The target is dihydrodipicolinate reductase from Rhodobacterales, possibly just one domain of it.

Target sequence: MFTTLRLGLAACLTAMLPAMAAAELAKLDSRSGFVTAVAGKTLAIPLYGIRLQVSGDGKIRGKAVGRPVKGDWTWQGGFFCRTLFWGEREFPYNCQRVDLGGDTIRFTSDRGAGRSADFDLR

Starting nanobody, numbered sequentially rather than by an antibody scheme: QVQLQESGGGLVQTGGSLRLSCKASGRSISSFDMAWSRQAPGKQREFVASIFRSDGSPYYSGSVKGRFTVSRDNAKETVYLQMNDLKPEDSAVYYCAALDFEGSSFLLDFTDYWGRGTQVTVSS

This is the structural model for those sequences.
Amino acid sequence: MFTTLRLGLAACLTAMLPAMAAAELAKLDSRSGFVTAVAGKTLAIPLYGIRLQVSGDGKIRGKAVGRPVKGDWTWQGGFFCRTLFWGEREFPYNCQRVDLGGDTIRFTSDRGAGRSADFDLR
Amino acid sequence: QVQLQESGGGLVQTGGSLRLSCKASGRSISSFDMAWSRQAPGKQREFVASIFRSDGSPYYSGSVKGRFTVSRDNAKETVYLQMNDLKPEDSAVYYCAALDFEGSSFLLDFTDYWGRGTQVTVSS
Repeated sequence: MFTTLRLGLAACLTAMLPAMAAAELAKLDSRSGFVTAVAGKTLAIPLYGIRLQVSGDGKIRGKAVGRPVKGDWTWQGGFFCRTLFWGEREFPYNCQRVDLGGDTIRFTSDRGAGRSADFDLR
Repeated sequence: QVQLQESGGGLVQTGGSLRLSCKASGRSISSFDMAWSRQAPGKQREFVASIFRSDGSPYYSGSVKGRFTVSRDNAKETVYLQMNDLKPEDSAVYYCAALDFEGSSFLLDFTDYWGRGTQVTVSS
């Protein structure tokens, strides 16, 4: 019985480690597809203590770097459009491209022209 | 540019205490939100605690809340992490970070600076 990092089988000794983000990201085009992806999930970036919930009723809740986050979102023309508050600081309305693959969801600001953030879906 | 150097790590028994220090040079820590993260073997680095420059408000991950206390001393350019009631799962390399949100228009649009880390080992 092999219970080590080698997984106990000779075939498991290969250096074929997972490619980490093996799943390719694909654009989410619909509100319903987006809600299905995020419903009941936590969007997380553990390094910075980011844990967000995005609900189908148009709300964003959670924490980032330990400080509360809240906001509102809508789906418009294939984009996730949202306003956030982080503590008392407002991050203004921005529409974002959303890509999904495996347990990774990516938001790219400015309708896909800006910076991206990758969240783990948990 | 800011350089960060952690110290105060070591070997301690379960239930024990350690105080970590993070000394900054180059720029004053008064310009940054400061944070502690940690990385245990085989795990990704995770948030532990933060202390904000604007009002000195401390924040903690759920796993350490009530046991750890973060503080800052701007005059000494130092951030502290007092760790009490230590458990084996607290064993990790602890990293100090300076987070610069100046001019940020996006929650993750900031510059971060990291120290080299200090090892904490909690024995049973």

All structures and binding outcomes here come from computational prediction, and none has been measured.

## Variant 1: Y59V

The binder's Y59, in CDR2, rests against target G66 and R67. How does a valine there compare with the reference, the best design so far and for now the starting nanobody?

Prediction: Y59V underperforms in silico and is dropped. V59 keeps G66 but loses R67, probably because it is too short to replace the ring. Elsewhere, binder Q44 loses its hydrogen bond to target R122.

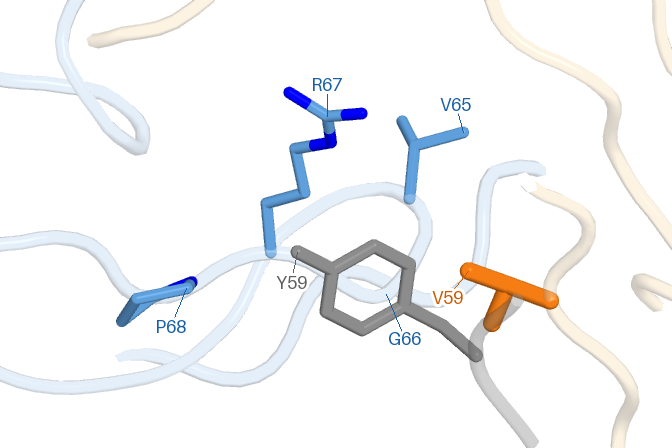
Y59V beside target G66 and R67, with the old side chain gray, the new one orange and target residues blue. Dashes in these pictures mark polar contacts in a single prediction; the text follows the consensus of the predictions, so the two can differ.

## Variant 2: D33V

In CDR1, the binder's D33 only grazes target W86. What happens when valine replaces this acid?

Prediction: The effect is positive, and D33V becomes the reference. V33 merely brushes target V65, so contacts explain little. Removing an unpaired charge near hydrophobic residues may lower the cost of shedding water.

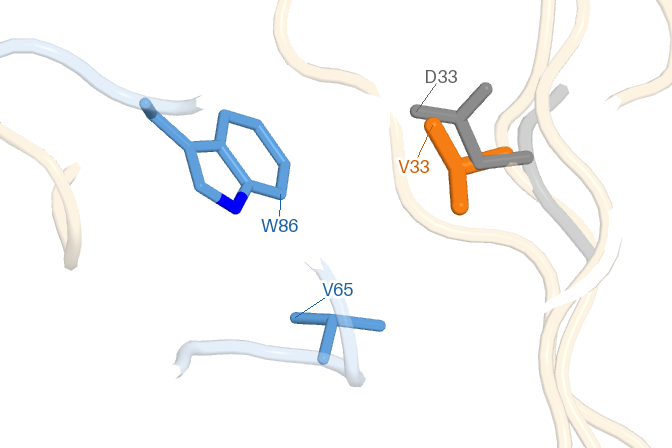
D33V with target V65 and W86.

## Variant 3: S104V, S105T, L108F

In the binder's CDR3, S104 hydrogen-bonds through its backbone to target R89, S105 skims target F91 and P92, and L108 sits against target I45, I50, A117 and F119. How do S104V, S105T and L108F fare together?

Prediction: This variant outperforms the reference in silico, and all three mutations are carried forward. V104 keeps the backbone bond, T105 stays peripheral, and F108 meets target I50, L52 and F119. Binder L99 also gains target Y48, and binder F106 gains target S109 and S116. The ring may fill a hydrophobic patch better, but no mutation can be credited separately.

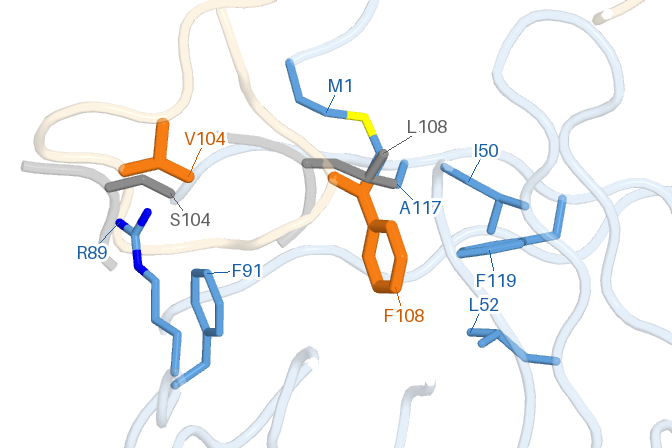
L108F and S104V with target I50, L52, R89 and F119.

## Variant 4: L107P

The binder's L107, in CDR3, lies against target L84, W86 and F91. Does proline suit this position?

Prediction: L107P underperforms by a wide margin and is discarded. P107 touches target R82, L84 and F91 but loses W86. Proline has less reach, lacks a backbone NH and restricts the loop's shape, any of which could spoil the fit on these strands.

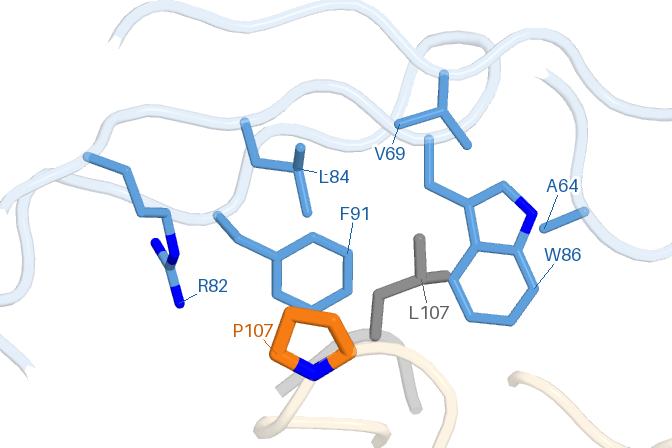
L107P among target R82, L84, W86 and F91.

## Variant 5: F101Y

The binder's F101, also in CDR3, leans on target W86 while its backbone hydrogen-bonds to target R89. What does tyrosine's added hydroxyl do?

Prediction: The effect is strongly negative, so F101 stays. Y101 still meets W86, but the bond to R89 is gone, and a new hydrogen bond from binder Y59 to target R67 does not compensate. Accommodating the hydroxyl may nudge the loop out of place.

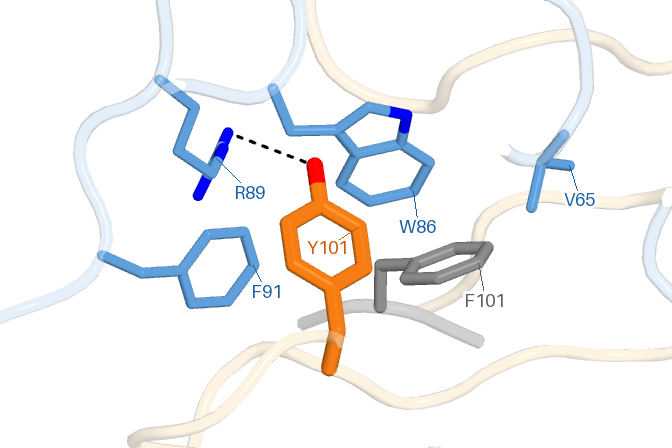
F101Y with target W86, R89 and F91.

## Variant 6: S50K, L99W, D109Y

Binder S50, in CDR2, hydrogen-bonds to the backbone of target V65. In CDR3, L99 contacts target Y48 and V65, and D109 forms a salt bridge with target R115. What follows from S50K, L99W and D109Y?

Prediction: The variant falls far below the reference in silico and is set aside. It cannot be placed reliably on the target, so its contacts are unknown. Crowding near V65 and loss of the salt bridge are both plausible causes.

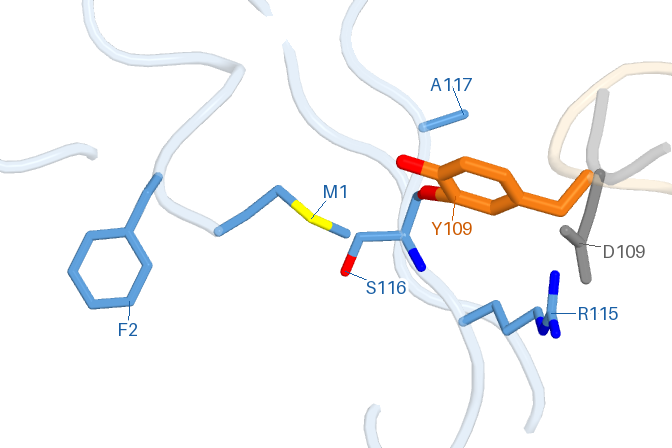
D109Y with target R115, S116 and A117.

## Variant 7: V104K

The binder's V104 contacts target R89 through a backbone hydrogen bond. Does it matter if the side chain becomes lysine?

Prediction: V104K underperforms badly in silico and is not kept. K104 loses the bond and only skims target F91, while binder F106 loses target R115, S116 and A117. Serine and valine both supported the bond, so lysine's length, or its positive charge near R89, may displace the loop.

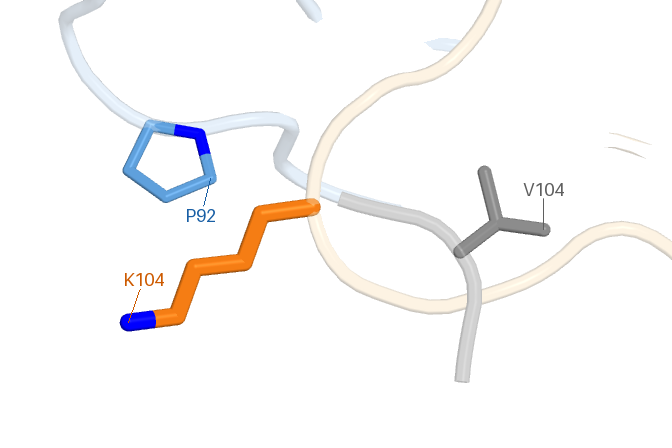
V104K near target P92, with the old binder laid onto the new pose.

## Variant 8: D109T

The binder's D109 lies against target R115 and pairs with its charge. How does a neutral threonine compare?

Prediction: The effect is large and negative, and D109 remains. T109 touches target R115, S116 and A117 but cannot form the salt bridge. Binder V104 loses its bond to target R89, and binder R53 comes close to that like charge. The ion pair probably helps hold CDR3 in position.

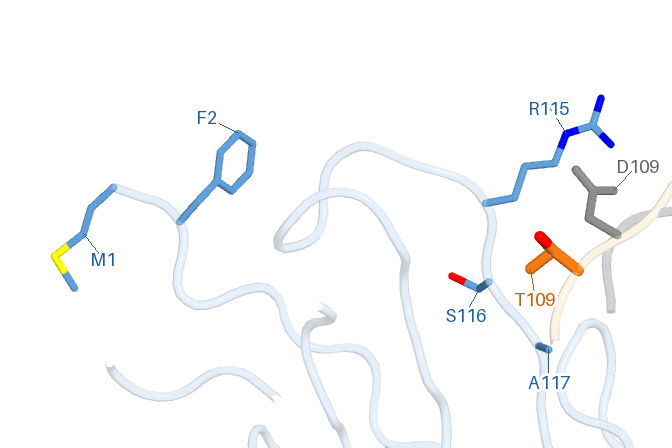
D109T beside target R115, S116 and A117.

## Variant 9: F106T

In CDR3, the binder's F106 covers target S109, R115, S116 and A117. What does a smaller, more polar threonine do here?

Prediction: The reference outperforms F106T in silico and stays in place. T106 makes only glancing contact with target R82, F91 and S109, and binder F108 loses target L52. A broad ring seems better able to cover this strand surface.

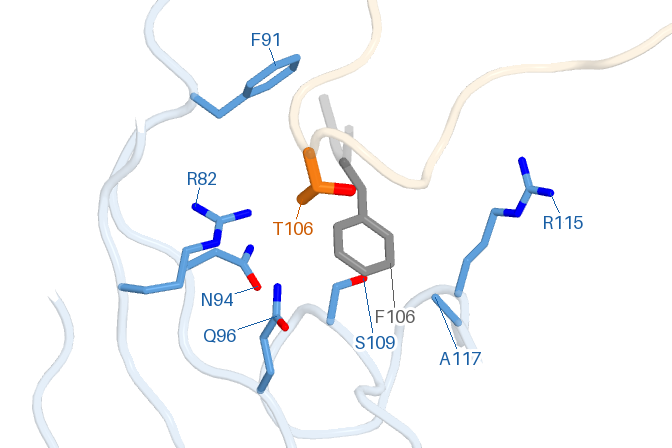
F106T with target R82, F91, S109, R115 and A117.

## Variant 10: F52E

The binder's F52, in CDR2, touches target V65, R67 and W86. How does trading the ring for glutamate turn out?

Prediction: The effect is negative, and F52 is retained. E52 forms a salt bridge with R67 but gives up V65 and W86. The new charge pair is apparently worth less than the hydrophobic contact it replaces.

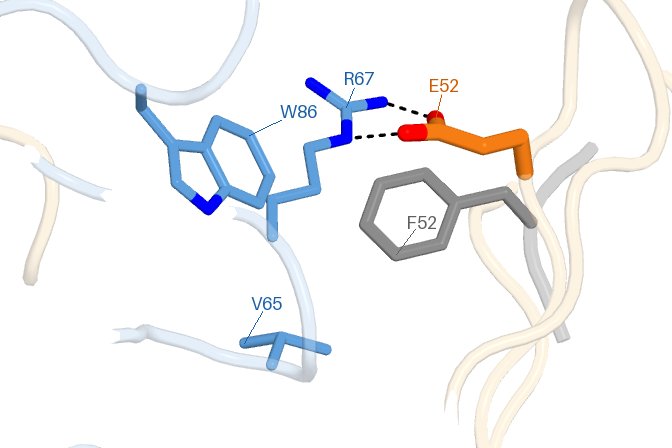
F52E with target V65, R67 and W86.

## Variant 11: S50G, L99Q, D112K

Binder S50 bonds to the backbone of target V65, L99 touches target Y48 and V65, and D112, in CDR3, hydrogen-bonds to that same Y48. What is the combined effect of S50G, L99Q and D112K?

Prediction: The variant underperforms severely in silico and is discarded. No dependable binding arrangement emerges. Removing a hydroxyl, making a hydrophobic residue polar and reversing a charge could each disturb the grip on Y48 and V65, but their shares cannot be separated.

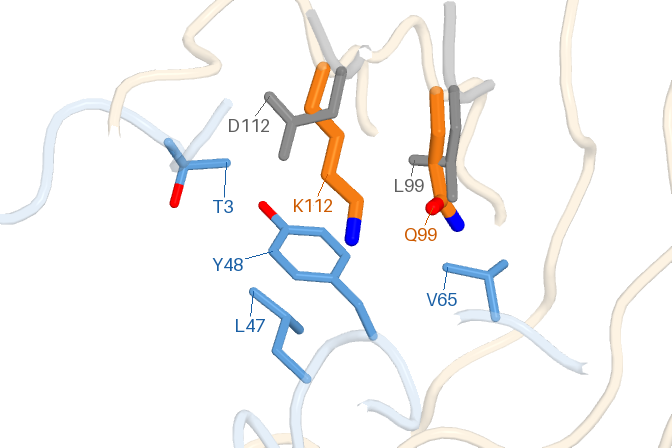
L99Q and D112K near target Y48 and V65, with the variant laid onto the earlier design's pose.

## Variant 12: F110L

The binder's F110, in CDR3, rests against target Y48. Can leucine, also hydrophobic, stand in for it?

Prediction: The effect is sharply negative, so F110 stays. L110 still touches Y48, but binder L99 no longer does. The ring may both suit the tyrosine and organize neighboring side chains, a job that hydrophobicity alone does not cover.

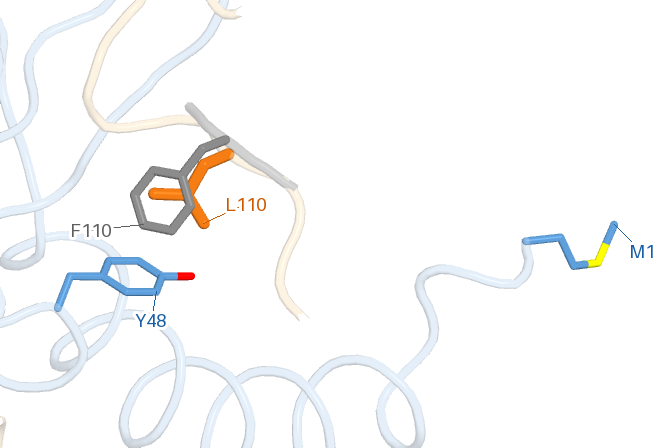
F110L beside target Y48.

## Variant 13: S57G

The binder's S57, in CDR2, has no lasting contact with the target. Does changing it to glycine make a difference?

Prediction: S57G outperforms the reference in silico and replaces it. G57 makes no lasting contact either, but binder D55 gains a backbone hydrogen bond to target R67, binder Y59 reaches target P68, and binder F47 regains target G66. Glycine's backbone freedom probably lets CDR2 settle closer.

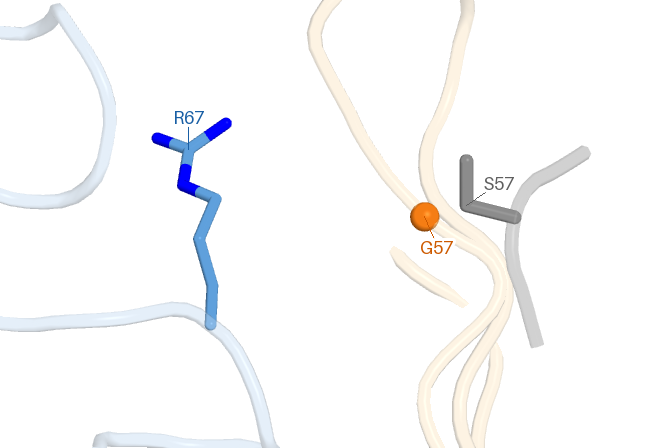
S57G near target R67.

## Variant 14: G56E

Next door, the binder's G56 only brushes target R67. What does glutamate bring?

Prediction: The effect is about neutral, and the reference is unchanged. E56 forms a salt bridge with R67, but binder D55 loses both its own salt bridge and its backbone bond to that arginine. E56 also lies near the like charge of target E88. Gains and losses seem to cancel.

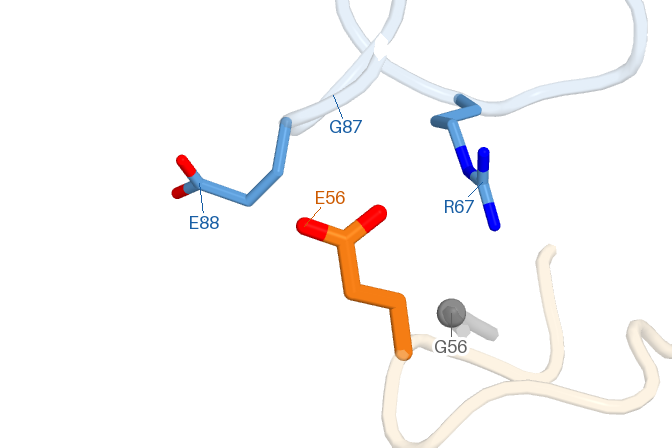
G56E with target R67 and E88.

## Variant 15: G103N

In CDR3, the binder's G103 lightly touches target R89. How does asparagine fare?

Prediction: G103N performs on a par with the reference in silico and is not adopted. N103 has no persistent target contact, which suggests that the added side chain faces solvent.

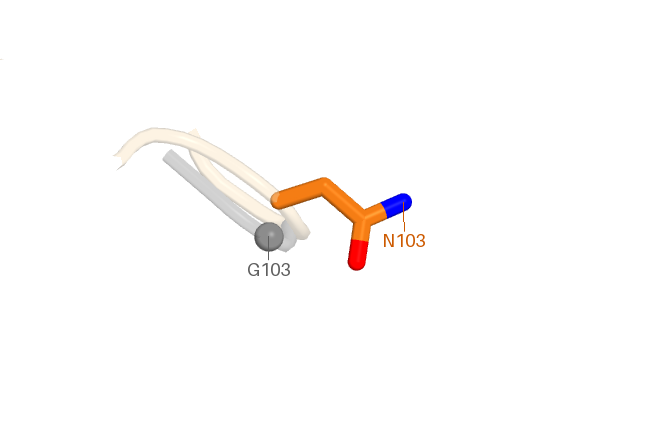
G103N, with no target residue close enough to be drawn.

## Variant 16: Y59W, L99V, G103S

Binder Y59 now lies along target G66, R67 and P68, L99 contacts target Y48 and V65, and G103 grazes target R89. What comes of Y59W, L99V and G103S?

Prediction: The effect is heavily negative, and none is kept. The binder shifts on the target: W59 meets target K63 and G66, V99 retains only Y48, and S103 makes no steady contact. Binder F47 loses target V65 and G66, and binder F52 loses target W86. Since position 103 tolerated asparagine, the other two mutations are likelier causes, though neither is isolated.

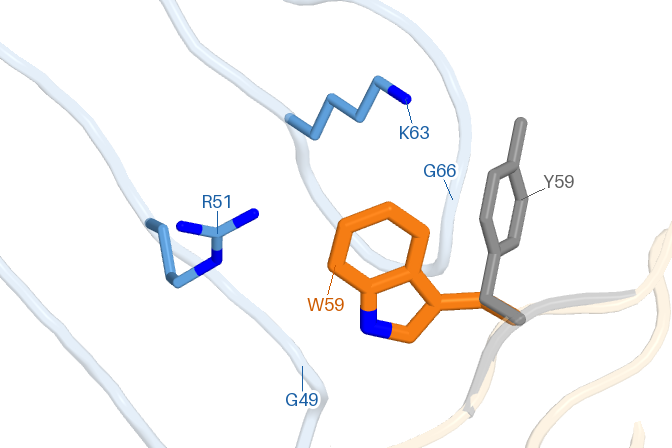
Y59W near target K63 and G66, with the old binder laid onto the new pose.

## Variant 17: L99I

The binder's L99 spans target Y48 and V65. What happens with isoleucine, the same atoms branched differently?

Prediction: L99I underperforms greatly in silico, and leucine stays. I99 loses Y48 and scarcely reaches V65. Binder D55 loses its bonds to target R67 and binder Y59 loses target P68, although binder R45 gains a backbone hydrogen bond with target L47. Leucine's exact shape appears to matter, consistent with the three combined variants that replaced it.

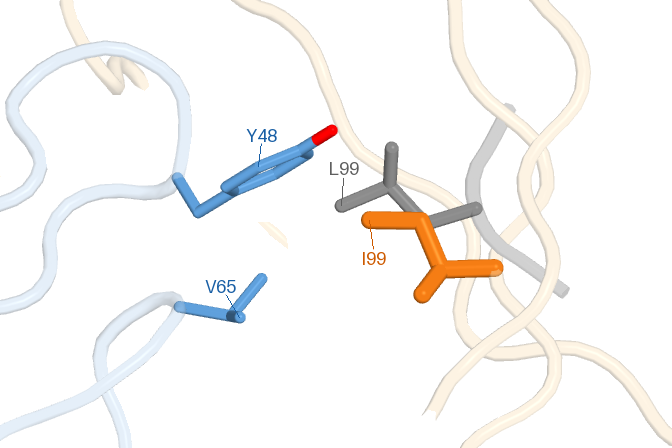
L99I with target Y48 and V65.

## Variant 18: A35L

The binder's A35, in CDR1, just brushes target V65. What does a larger leucine change?

Prediction: The effect is roughly nil, so A35 is retained. L35 only skims target L47, Y48 and V65, and binder R45 gains a backbone hydrogen bond with L47. There seems to be room for the bulk, without a snug fit to reward it.

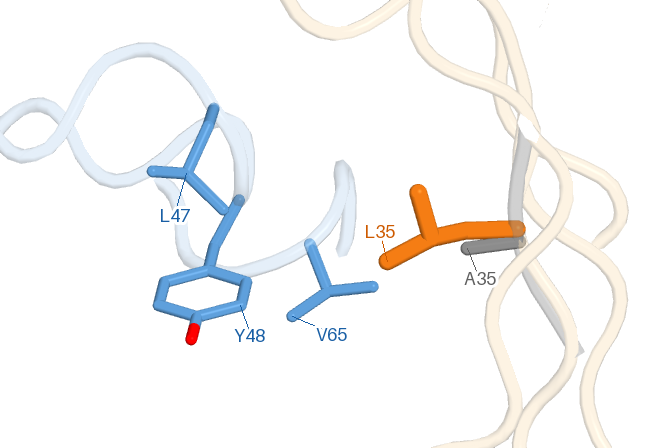
A35L with target L47, Y48 and V65.

## The overall best design

Variant 13, carrying D33V, S57G, S104V, S105T and L108F, far outperforms the starting nanobody in silico, and its interface is predicted with confidence.

Final sequence: QVQLQESGGGLVQTGGSLRLSCKASGRSISSFVMAWSRQAPGKQREFVASIFRSDGGPYYSGSVKGRFTVSRDNAKETVYLQMNDLKPEDSAVYYCAALDFEGVTFLFDFTDYWGRGTQVTVSS

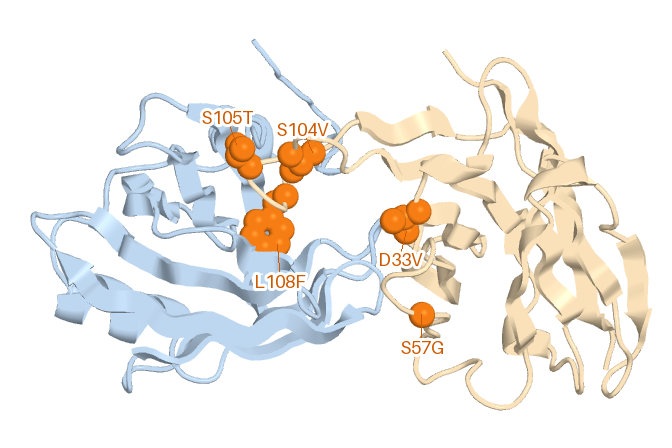
The whole final complex, with the target pale blue, the binder pale orange and side chains that differ from the start as orange spheres.

## What this target wants

The predictions favor a CDR3 with precisely shaped hydrophobic side chains. Binder L99 bridges target Y48 and V65, F110 meets Y48, F101 meets W86, and L107 meets W86 and F91. Binder F106 covers the target strands around S109 and A117. Binder F108 sits among target I50, L52, L84 and F119, though its benefit was seen only alongside other mutations.

The favored polar anchors are binder D109 paired with target R115, and the backbones of binder F101 and V104 bonded to target R89. In CDR2, the predictions favor aromatic F52 and Y59 beside target R67, with glycine at 57 apparently helping D55 engage that arginine. In CDR1, valine is preferred to aspartate at 33.

Binder S50 and D112 hydrogen-bond to target V65 and Y48 but were never changed alone. Framework residues S37, R45, F47 and W114 hold the target loop from P46 to G49 and were never varied. Binder positions 35, 56 and 103 each tolerated a substitution without predicted gain.

The predictions argue against shrinking the contacting rings, putting proline at binder position 107 or lysine at 104, removing the acid at 109, and trading hydrophobic contact for a salt bridge at 52. Even conservative swaps are best avoided in the CDR3 core, where L99I, F101Y and F110L each carry a large predicted cost.